Substitutions in a nanobody designed against Paenibacillus thymidylate synthase

The target was thymidylate synthase from Paenibacillus, possibly a single domain of it: MSVTYKLLVTDSEFLTAALAQSKVSVWYREDPDPIGHLMDYGGIVEGYTSEFIKISDDQFVRERFEFRVYIK

The starting nanobody, numbered sequentially along its chain, was: EVQLVESGGGLVQPGGSLRLSCTTSTSILSLLVVGWYRQAPGKQRELVASINDRGFTLYADSMKGRFTISRDNARNTVFLEMNNLTTEDTAVYYCNAVLADPGDNLLFYWGQGTQVTVSS

Co-folded model of the target and the binder:
């Protein structure tokens, strides 16, 4: 019925997504917008630091974006 | 499958205006985000503006104040109103739709594009 996703925030969550080879999309969202806007179609998490998440060959500022795994 | 048809492109003088339309083959209320992208020759495709299913909009910084994205839910159409055009706005403009599908993460659909040429 509704579309759901898991929001990745912690290093453990990014590691888990990387090991599972989950497709992680990158979104920009500010309140009060509950949906946001797609910034990158996404791919596999290939690395992370305290400042950046590497998805495929691109890096994204960790604190500026949401990282979502869409599920049924 | 969602089909997207862009229209409204053409030749316009600098300082002019155009309104692009993107008509979707399904209800735009079932799409998470609809966006306008453009690609100039020899350049990468870039986001111009997007609007989500709750009506919130996002604009690329360089388009702020000149371009307006809007939608008509009843006609399944998303518009891009472009004002004060310059030669740097010359590009093919593409409509893109994002849909969440059970079993897949996200699905993406692209139109064939509509040419905008800004020339004196």
């Amino acid at each position: 019925m509704s579309v759901t996703y898991k929001l990745l925030v912690t290093d453990s969550e990014f590691l888990t997504a990387a090991l599972a080879q989950s497709k992680v999309s990158v979104w920009y969202r500010e309140d009060p917008d509950p949906i946001g806007h797609l910034m990158d179609y996404g791919g596999i998490v290939e690395g992370y630091t305290s400042e950046f998440i590497k998805i495929s060959d691109d890096q994204f500022v960790r604190e500026r974006f949401e990282f979502r795994v869409y599920i049924k | 499958e969602v089909q997207l048809v862009e229209s409204g492109g053409g030749l316009v003088q600098p300082g002019g205006s155009l309104r692009l339309s993107c008509t979707t083959s399904t209800s735009i209320l079932s799409l998470l985000v609809v966006g306008w992208y453009r690609q100039a020759p020899g350049k990468q495709r870039e986001l111009v503006a997007s609007i989500n299913d709750r009506g919130f909009t996002l604009y690329a910084d360089s388009m702020k104040g000149r371009f307006t994205i809007s939608r008509d839910n009843a006609r399944n159409t998303v518009f891009l109103e472009m004002n004060n055009l310059t030669t740097e706005d010359t590009a093919v403009y593409y409509c893109n739709a994002v849909l969440a599908d059970p079993g897949d993460n996200l699905l993406f659909y692209w139109g064939q594009g509509t040419q905008v040429t800004v020339s004196s």

All structures were predicted, and every statement about binding rests on computed assessments of their interfaces, not on measurement.

The first design put asparagine in place of the nanobody's Leu58, in CDR2, and the prediction was that binding deteriorated sharply. Leucine had rested against Tyr28, His37 and Met39 on the target's strands, whereas the variant could not be placed reliably. An amide of similar size was probably too polar for this largely hydrophobic patch. The starting sequence remained the current lead.

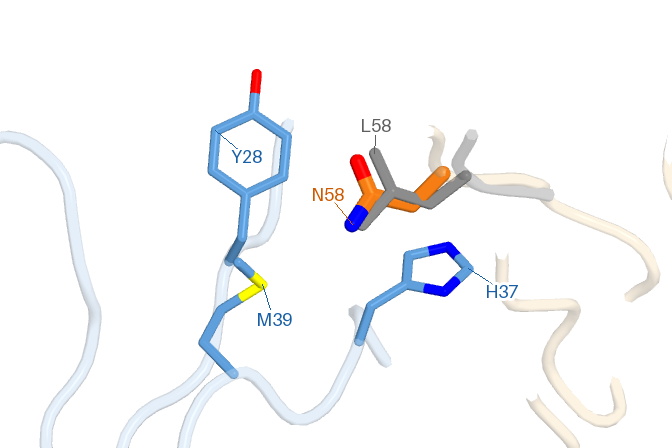
Asparagine in place of Leu58 beside target Tyr28, His37 and Met39, with the old side chain gray, the new one orange and target residues blue. Throughout, dashed lines are the polar contacts of just the one model drawn; the description keeps to bonds found in a majority of the models.

A variant with valine in place of Leu106, in CDR3, was predicted to bind far less strongly than the current lead. Leucine had lain against the target's Tyr70, and no dependable binding geometry emerged without it. Valine is also hydrophobic, but it is shorter and branches nearer the backbone, so it may have failed to reach the ring. It was not kept.

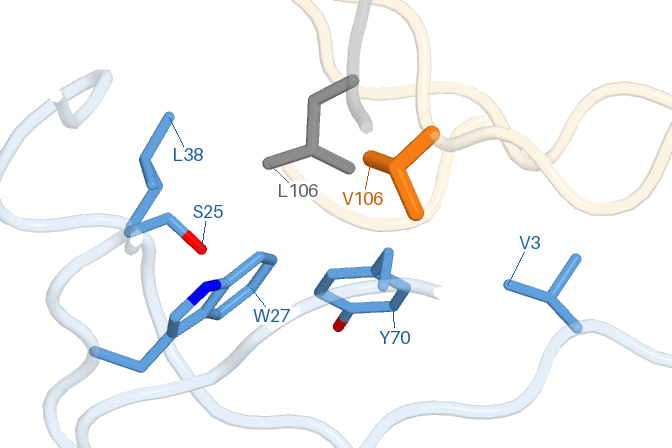
Valine in place of Leu106, with target Ser25, Trp27, Leu38 and Tyr70.

Lysine in place of Leu32, in CDR1, together with methionine in place of Leu106, weakened predicted binding. Both leucines had pressed against the target's Tyr70, and the variant's position on the target was uncertain. A charge beside that aromatic ring could have been costly, as could a more flexible chain at 106, but the two effects could not be separated. Both were discarded.

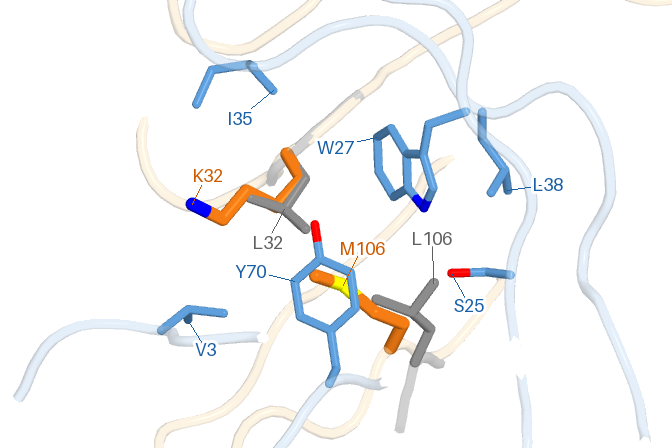
Lysine at 32 and methionine at 106, laid onto the earlier pose, with target Trp27, Ile35, Leu38 and Tyr70.

Once asparagine stood in place of Leu58 and leucine in place of Val98, in CDR3, predicted affinity was much lower. Val98 had only grazed the target's Leu38, and the new complex was too uncertain to interpret. Asn58 alone had already produced a large drop, so this design showed only that Leu98 did not rescue it. Neither was retained.

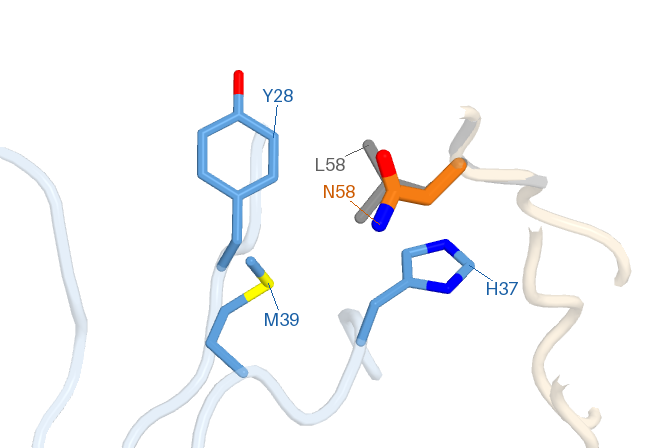
Asparagine in place of Leu58, laid onto the earlier pose, with target Tyr28, His37 and Met39.

For tryptophan in place of Asn52, in CDR2, the computed verdict was a steep decline in binding. The asparagine had hydrogen-bonded to the target's Asp33 and the backbone of Gly36 while fitting against Ile35 and His37. The variant found no convincing orientation and was dropped. A bulky indole presumably could neither fit this site nor reproduce the amide's bonds.

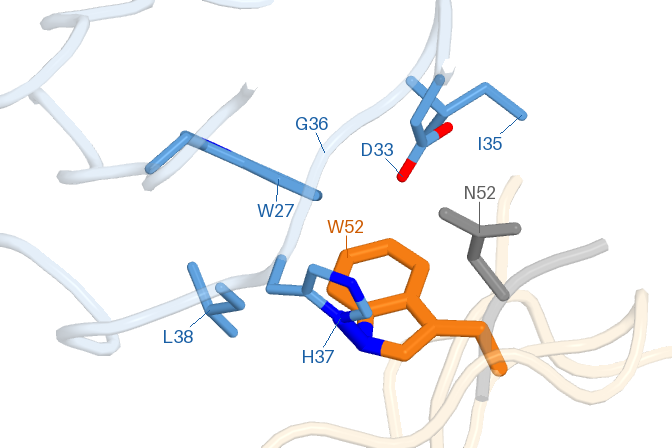
Tryptophan in place of Asn52, with target Asp33, Ile35, Gly36 and His37.

With threonine in place of Leu58, the nanobody appeared in the model to bind less strongly than the current lead. Leucine's packing against the target's Tyr28, His37 and Met39 again gave way to an uncertain complex. The loss was smaller than with asparagine, but both results suggested that this patch needed a substantial nonpolar side chain. Leucine stayed.

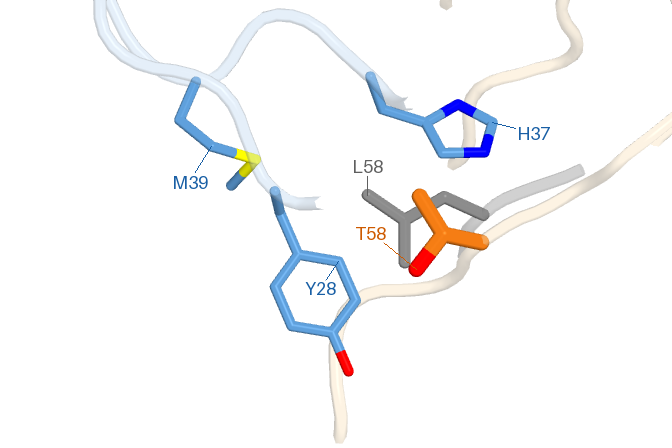
Threonine in place of Leu58, with target Tyr28, His37 and Met39.

Phenylalanine in place of Leu58, combined with tyrosine in place of Ala100, in CDR3, improved predicted binding. Phe58 met the same target residues as leucine, Tyr28, His37 and Met39, now with a broad aromatic face. Tyr100 kept alanine's contacts with the target's Val3 and Tyr70 and added a hydrogen bond to the backbone of Ile71. Either change could have helped, and the pair went forward as the current lead.

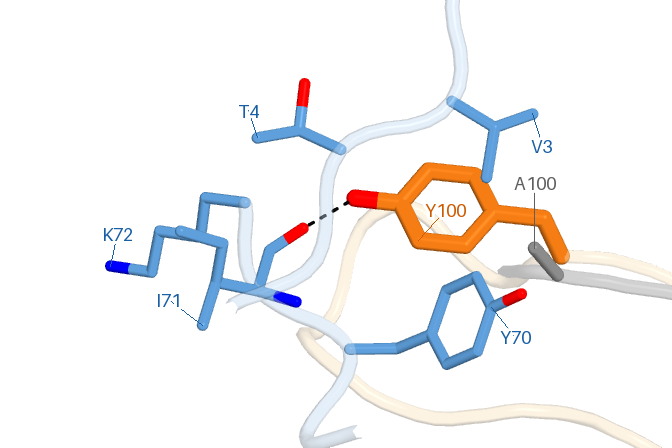
Tyrosine in place of Ala100, with target Val3, Thr4, Tyr70 and Ile71.

Once alanine was back in place of Tyr100, with aspartate in place of Asn105 in CDR3, expected affinity was essentially unchanged. Ala100 still met the target's Val3 and Tyr70 but lacked the bond to Ile71. Asn105 had only brushed Tyr70 in the current lead, and aspartate brushed both Tyr70 and Lys23. This hinted that Phe58 supplied much of the earlier gain, although Asp105 might have offset the loss of tyrosine. The lead kept Tyr100 and Asn105.

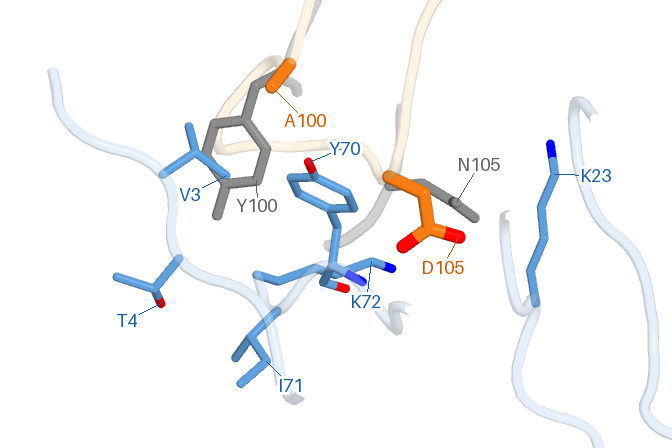
Alanine at 100 and aspartate at 105, with target Val3, Lys23, Tyr70 and Ile71.

The predicted result of serine in place of Asn52 was that binding fell steeply. No trustworthy arrangement replaced the one in which asparagine bonded to the target's Asp33 and Gly36, and serine was rejected. Since both a larger and a smaller residue had fared badly, the site probably depended on the amide's particular reach and its ability to donate and accept hydrogen bonds.

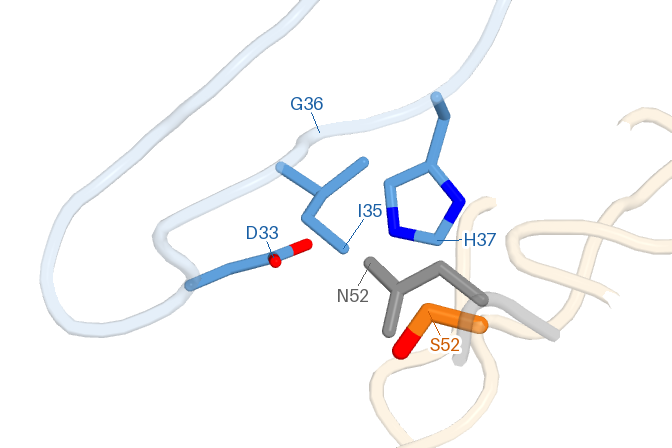
Serine in place of Asn52, with target Asp33, Ile35, Gly36 and His37.

The variant with serine in place of Asp53, in CDR2, seemed by computation to bind more strongly than the current lead. Both residues made only glancing contact with the target's Ile35, so the contacts did not explain the gain. Removing a negative charge near a loop that carries the target's Asp33 was one possible cause. Ser53 was carried forward.

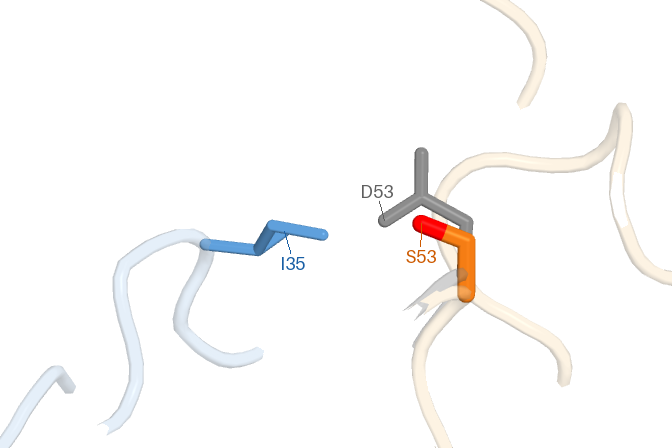
Serine in place of Asp53, with target Ile35.

Glycine in place of Asn105 strengthened modelled binding. The asparagine had no persistent partner in the current lead, and glycine only skimmed the target's Lys72. Elsewhere, the nanobody's Tyr37 gained a hydrogen bond to the target's Tyr41, and the backbone of Phe56 gained one to the target's His37. Glycine's conformational freedom may have let CDR3, and with it the whole nanobody, settle more comfortably. This design became the current lead.

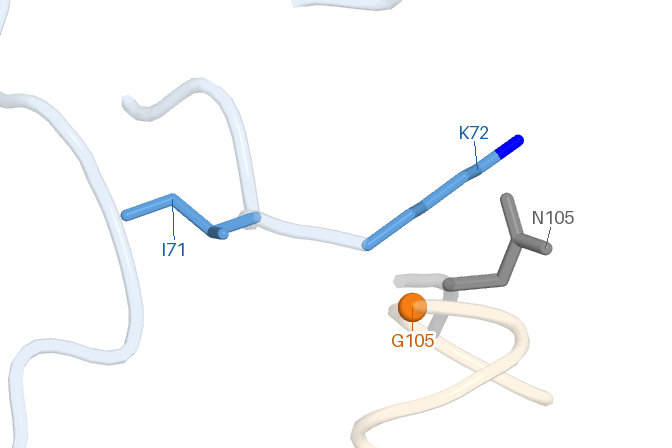
Glycine in place of Asn105, with target Ile71 and Lys72.

With arginine in place of Leu32, computed affinity was far lower. Leucine had lain only loosely against the target's Trp27, Ile35 and Tyr70, yet the variant had no well-defined binding mode. Together with the earlier design containing lysine, this suggested that a long, positively charged side chain was poorly tolerated in these hydrophobic surroundings. Leu32 was retained.

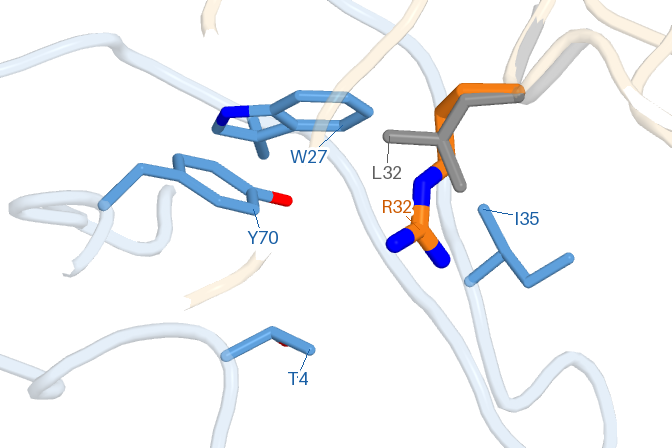
Arginine in place of Leu32, laid onto the earlier pose, with target Thr4, Trp27, Ile35 and Tyr70.

For proline in place of Thr57, in CDR2, the prediction was that binding held steady. Each residue only grazed the target's His37. The nanobody's Leu32 gained packing against Tyr70 and its Asn52 a hydrogen bond to His37, while its Tyr37 lost the bond to Tyr41. These small rearrangements may have cancelled out, and proline was not adopted.

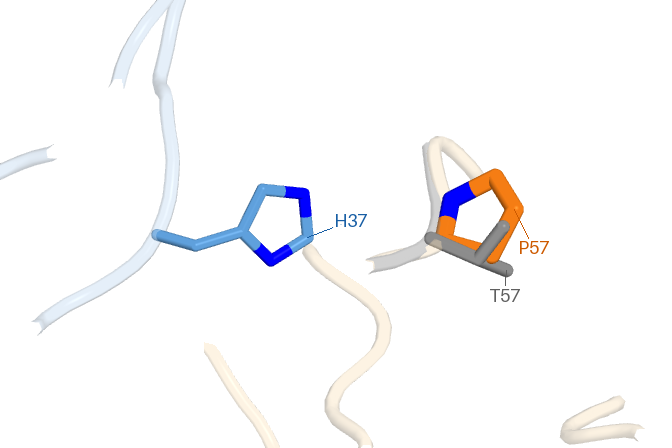
Proline in place of Thr57, with target His37.

A design with lysine in place of Arg54, in CDR2, was expected to bind about as strongly as the current lead. Lysine lay against the target's Pro34 and Ile35 just as arginine had, and the nanobody's Leu32 again moved against Tyr70. Arginine's guanidinium group thus seemed to offer nothing that lysine could not supply. The lead was unchanged.

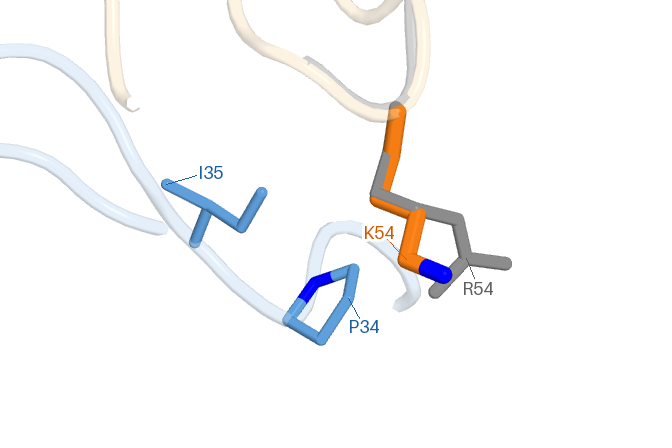
Lysine in place of Arg54, with target Pro34 and Ile35.

Serine in place of Arg54, together with arginine in place of Phe108 in CDR3, improved predicted binding. Ser54 kept contact with the target's Pro34 but gave up Ile35. Arg108 lost phenylalanine's contact with the target's Leu38, still lay against Tyr41, and bonded to it through its own backbone. The nanobody's Leu106 also gained packing and a backbone hydrogen bond with Tyr41, while its Tyr37 and Asn96 lost their bonds to that residue and its Trp110 lost its packing there. The new grip on Tyr41 may have outweighed the old one, but neither substitution was tested alone. Both entered the current lead.

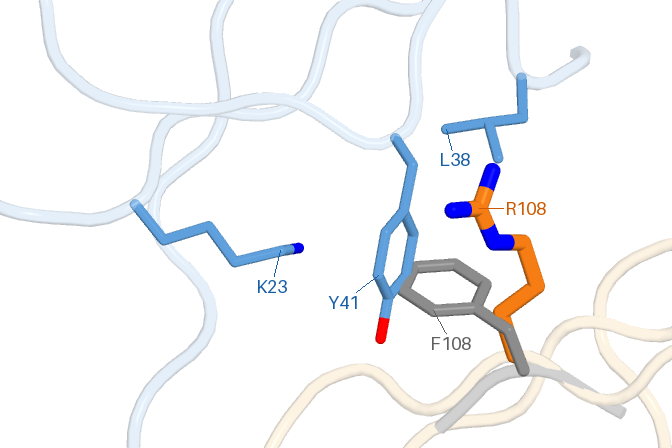
Arginine in place of Phe108, with target Lys23, Leu38 and Tyr41.

Once glycine stood in place of Pro102 and leucine in place of Asp104, both in CDR3, modelled affinity was much lower. Proline had lightly touched the target's Ile71 and Lys72, and aspartate Lys72, but neither replacement held a lasting contact. The nanobody shifted on the target: Tyr100 lost Thr4 and its bond to the Ile71 backbone, and Leu106 came away from Tyr70. The original pair may have shaped the loop that presented those side chains, and it was kept.

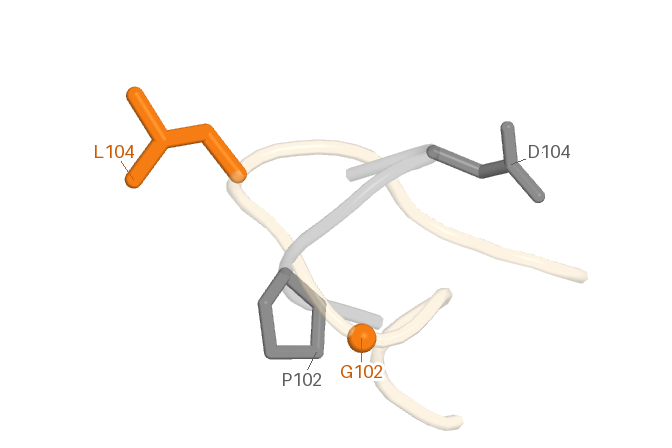
Glycine in place of Pro102 and leucine in place of Asp104, with the old binder laid onto the new pose.

With phenylalanine in place of Pro102, the computed outcome was little change in binding. Like proline, the aromatic ring made only marginal contact with the target's Ile71 and Lys72. Proline's rigidity was therefore probably not essential, and the preceding loss more likely arose from glycine's flexibility, the replacement of Asp104, or both. The lead retained proline.

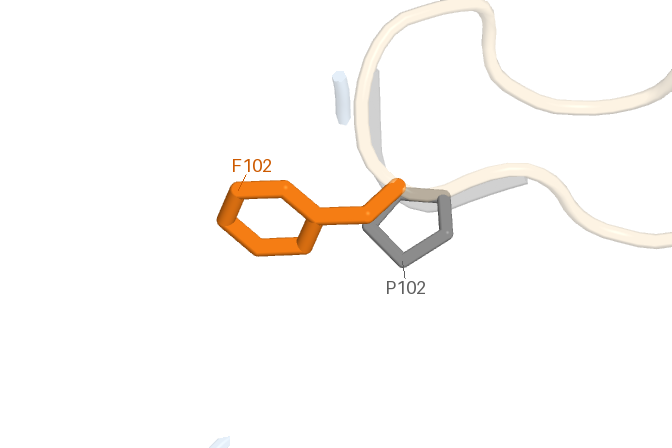
Phenylalanine in place of Pro102.

The variant with valine in place of Ser53 and methionine in place of Leu106 was predicted to bind less strongly than the current lead. Valine packed against the target's Ile35, which serine had only brushed. Methionine preserved leucine's contacts with the target's Trp27, Tyr41 and Tyr70, including the backbone bond to Tyr41, and also reached Ser25. These added contacts did not account for the loss. Methionine's flexibility may have carried a cost, but it was never tested alone, and neither substitution was kept.

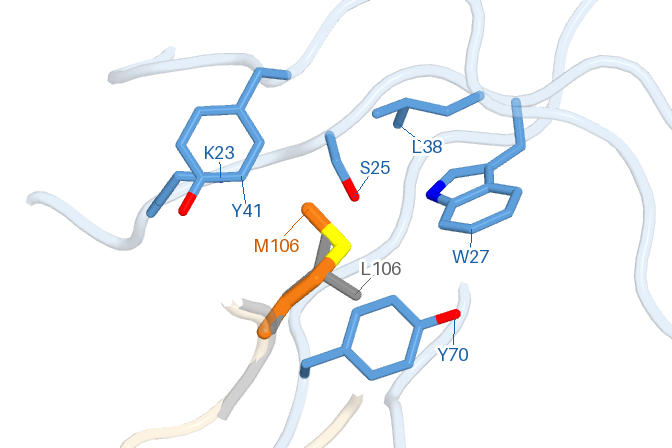
Methionine in place of Leu106, with target Ser25, Trp27, Tyr41 and Tyr70.

The best design overall carried Ser53, Ser54, Phe58, Tyr100, Gly105 and Arg108. It had a confidently modelled interface and was predicted to bind far better than the starting nanobody.

Its sequence was: EVQLVESGGGLVQPGGSLRLSCTTSTSILSLLVVGWYRQAPGKQRELVASINSSGFTFYADSMKGRFTISRDNARNTVFLEMNNLTTEDTAVYYCNAVLYDPGDGLLRYWGQGTQVTVSS

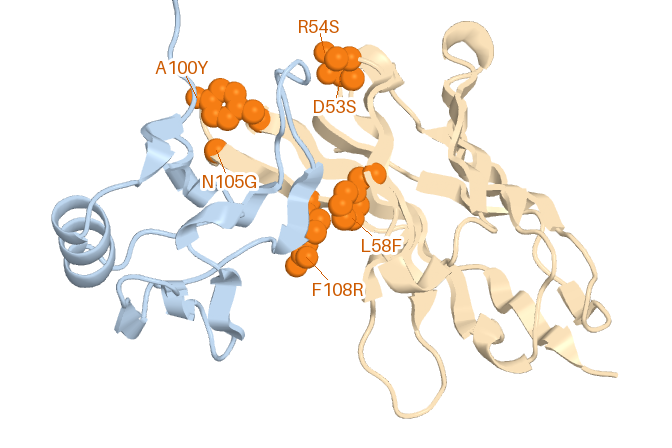
The whole final complex, with the target pale blue, the nanobody pale orange and the side chains that differ from the start as orange spheres.

Taken together, the predictions favored a binder that held this target in two regions. In CDR2, they favored asparagine at 52, bonding to the target's Asp33, His37 and Gly36 backbone, and a large hydrophobic residue at 58, with phenylalanine in the best design, against Tyr28, His37 and Met39. The nanobody's Ser50 and Phe56, never varied, also engaged His37, and Phe56 covered the target loop from Pro32 to Pro34. Serine was preferred to aspartate at 53, and a positive charge at 54 appeared dispensable.

In the second region, the predictions favored leucine at 106 among the target's aromatic Trp27, Tyr41 and Tyr70, with the nanobody's Val33 also against Trp27, and glycine at 105. The backbones of Leu106 and Arg108 bonded to the target's Tyr41, and Tyr100 reached its Thr4, Tyr70 and Ile71, although the individual worth of Arg108 and Tyr100 remained unsettled. The models argued against small polar residues at 58, tryptophan or serine at 52, valine at 106, a long positive side chain at 32, and the pairing of glycine at 102 with leucine at 104.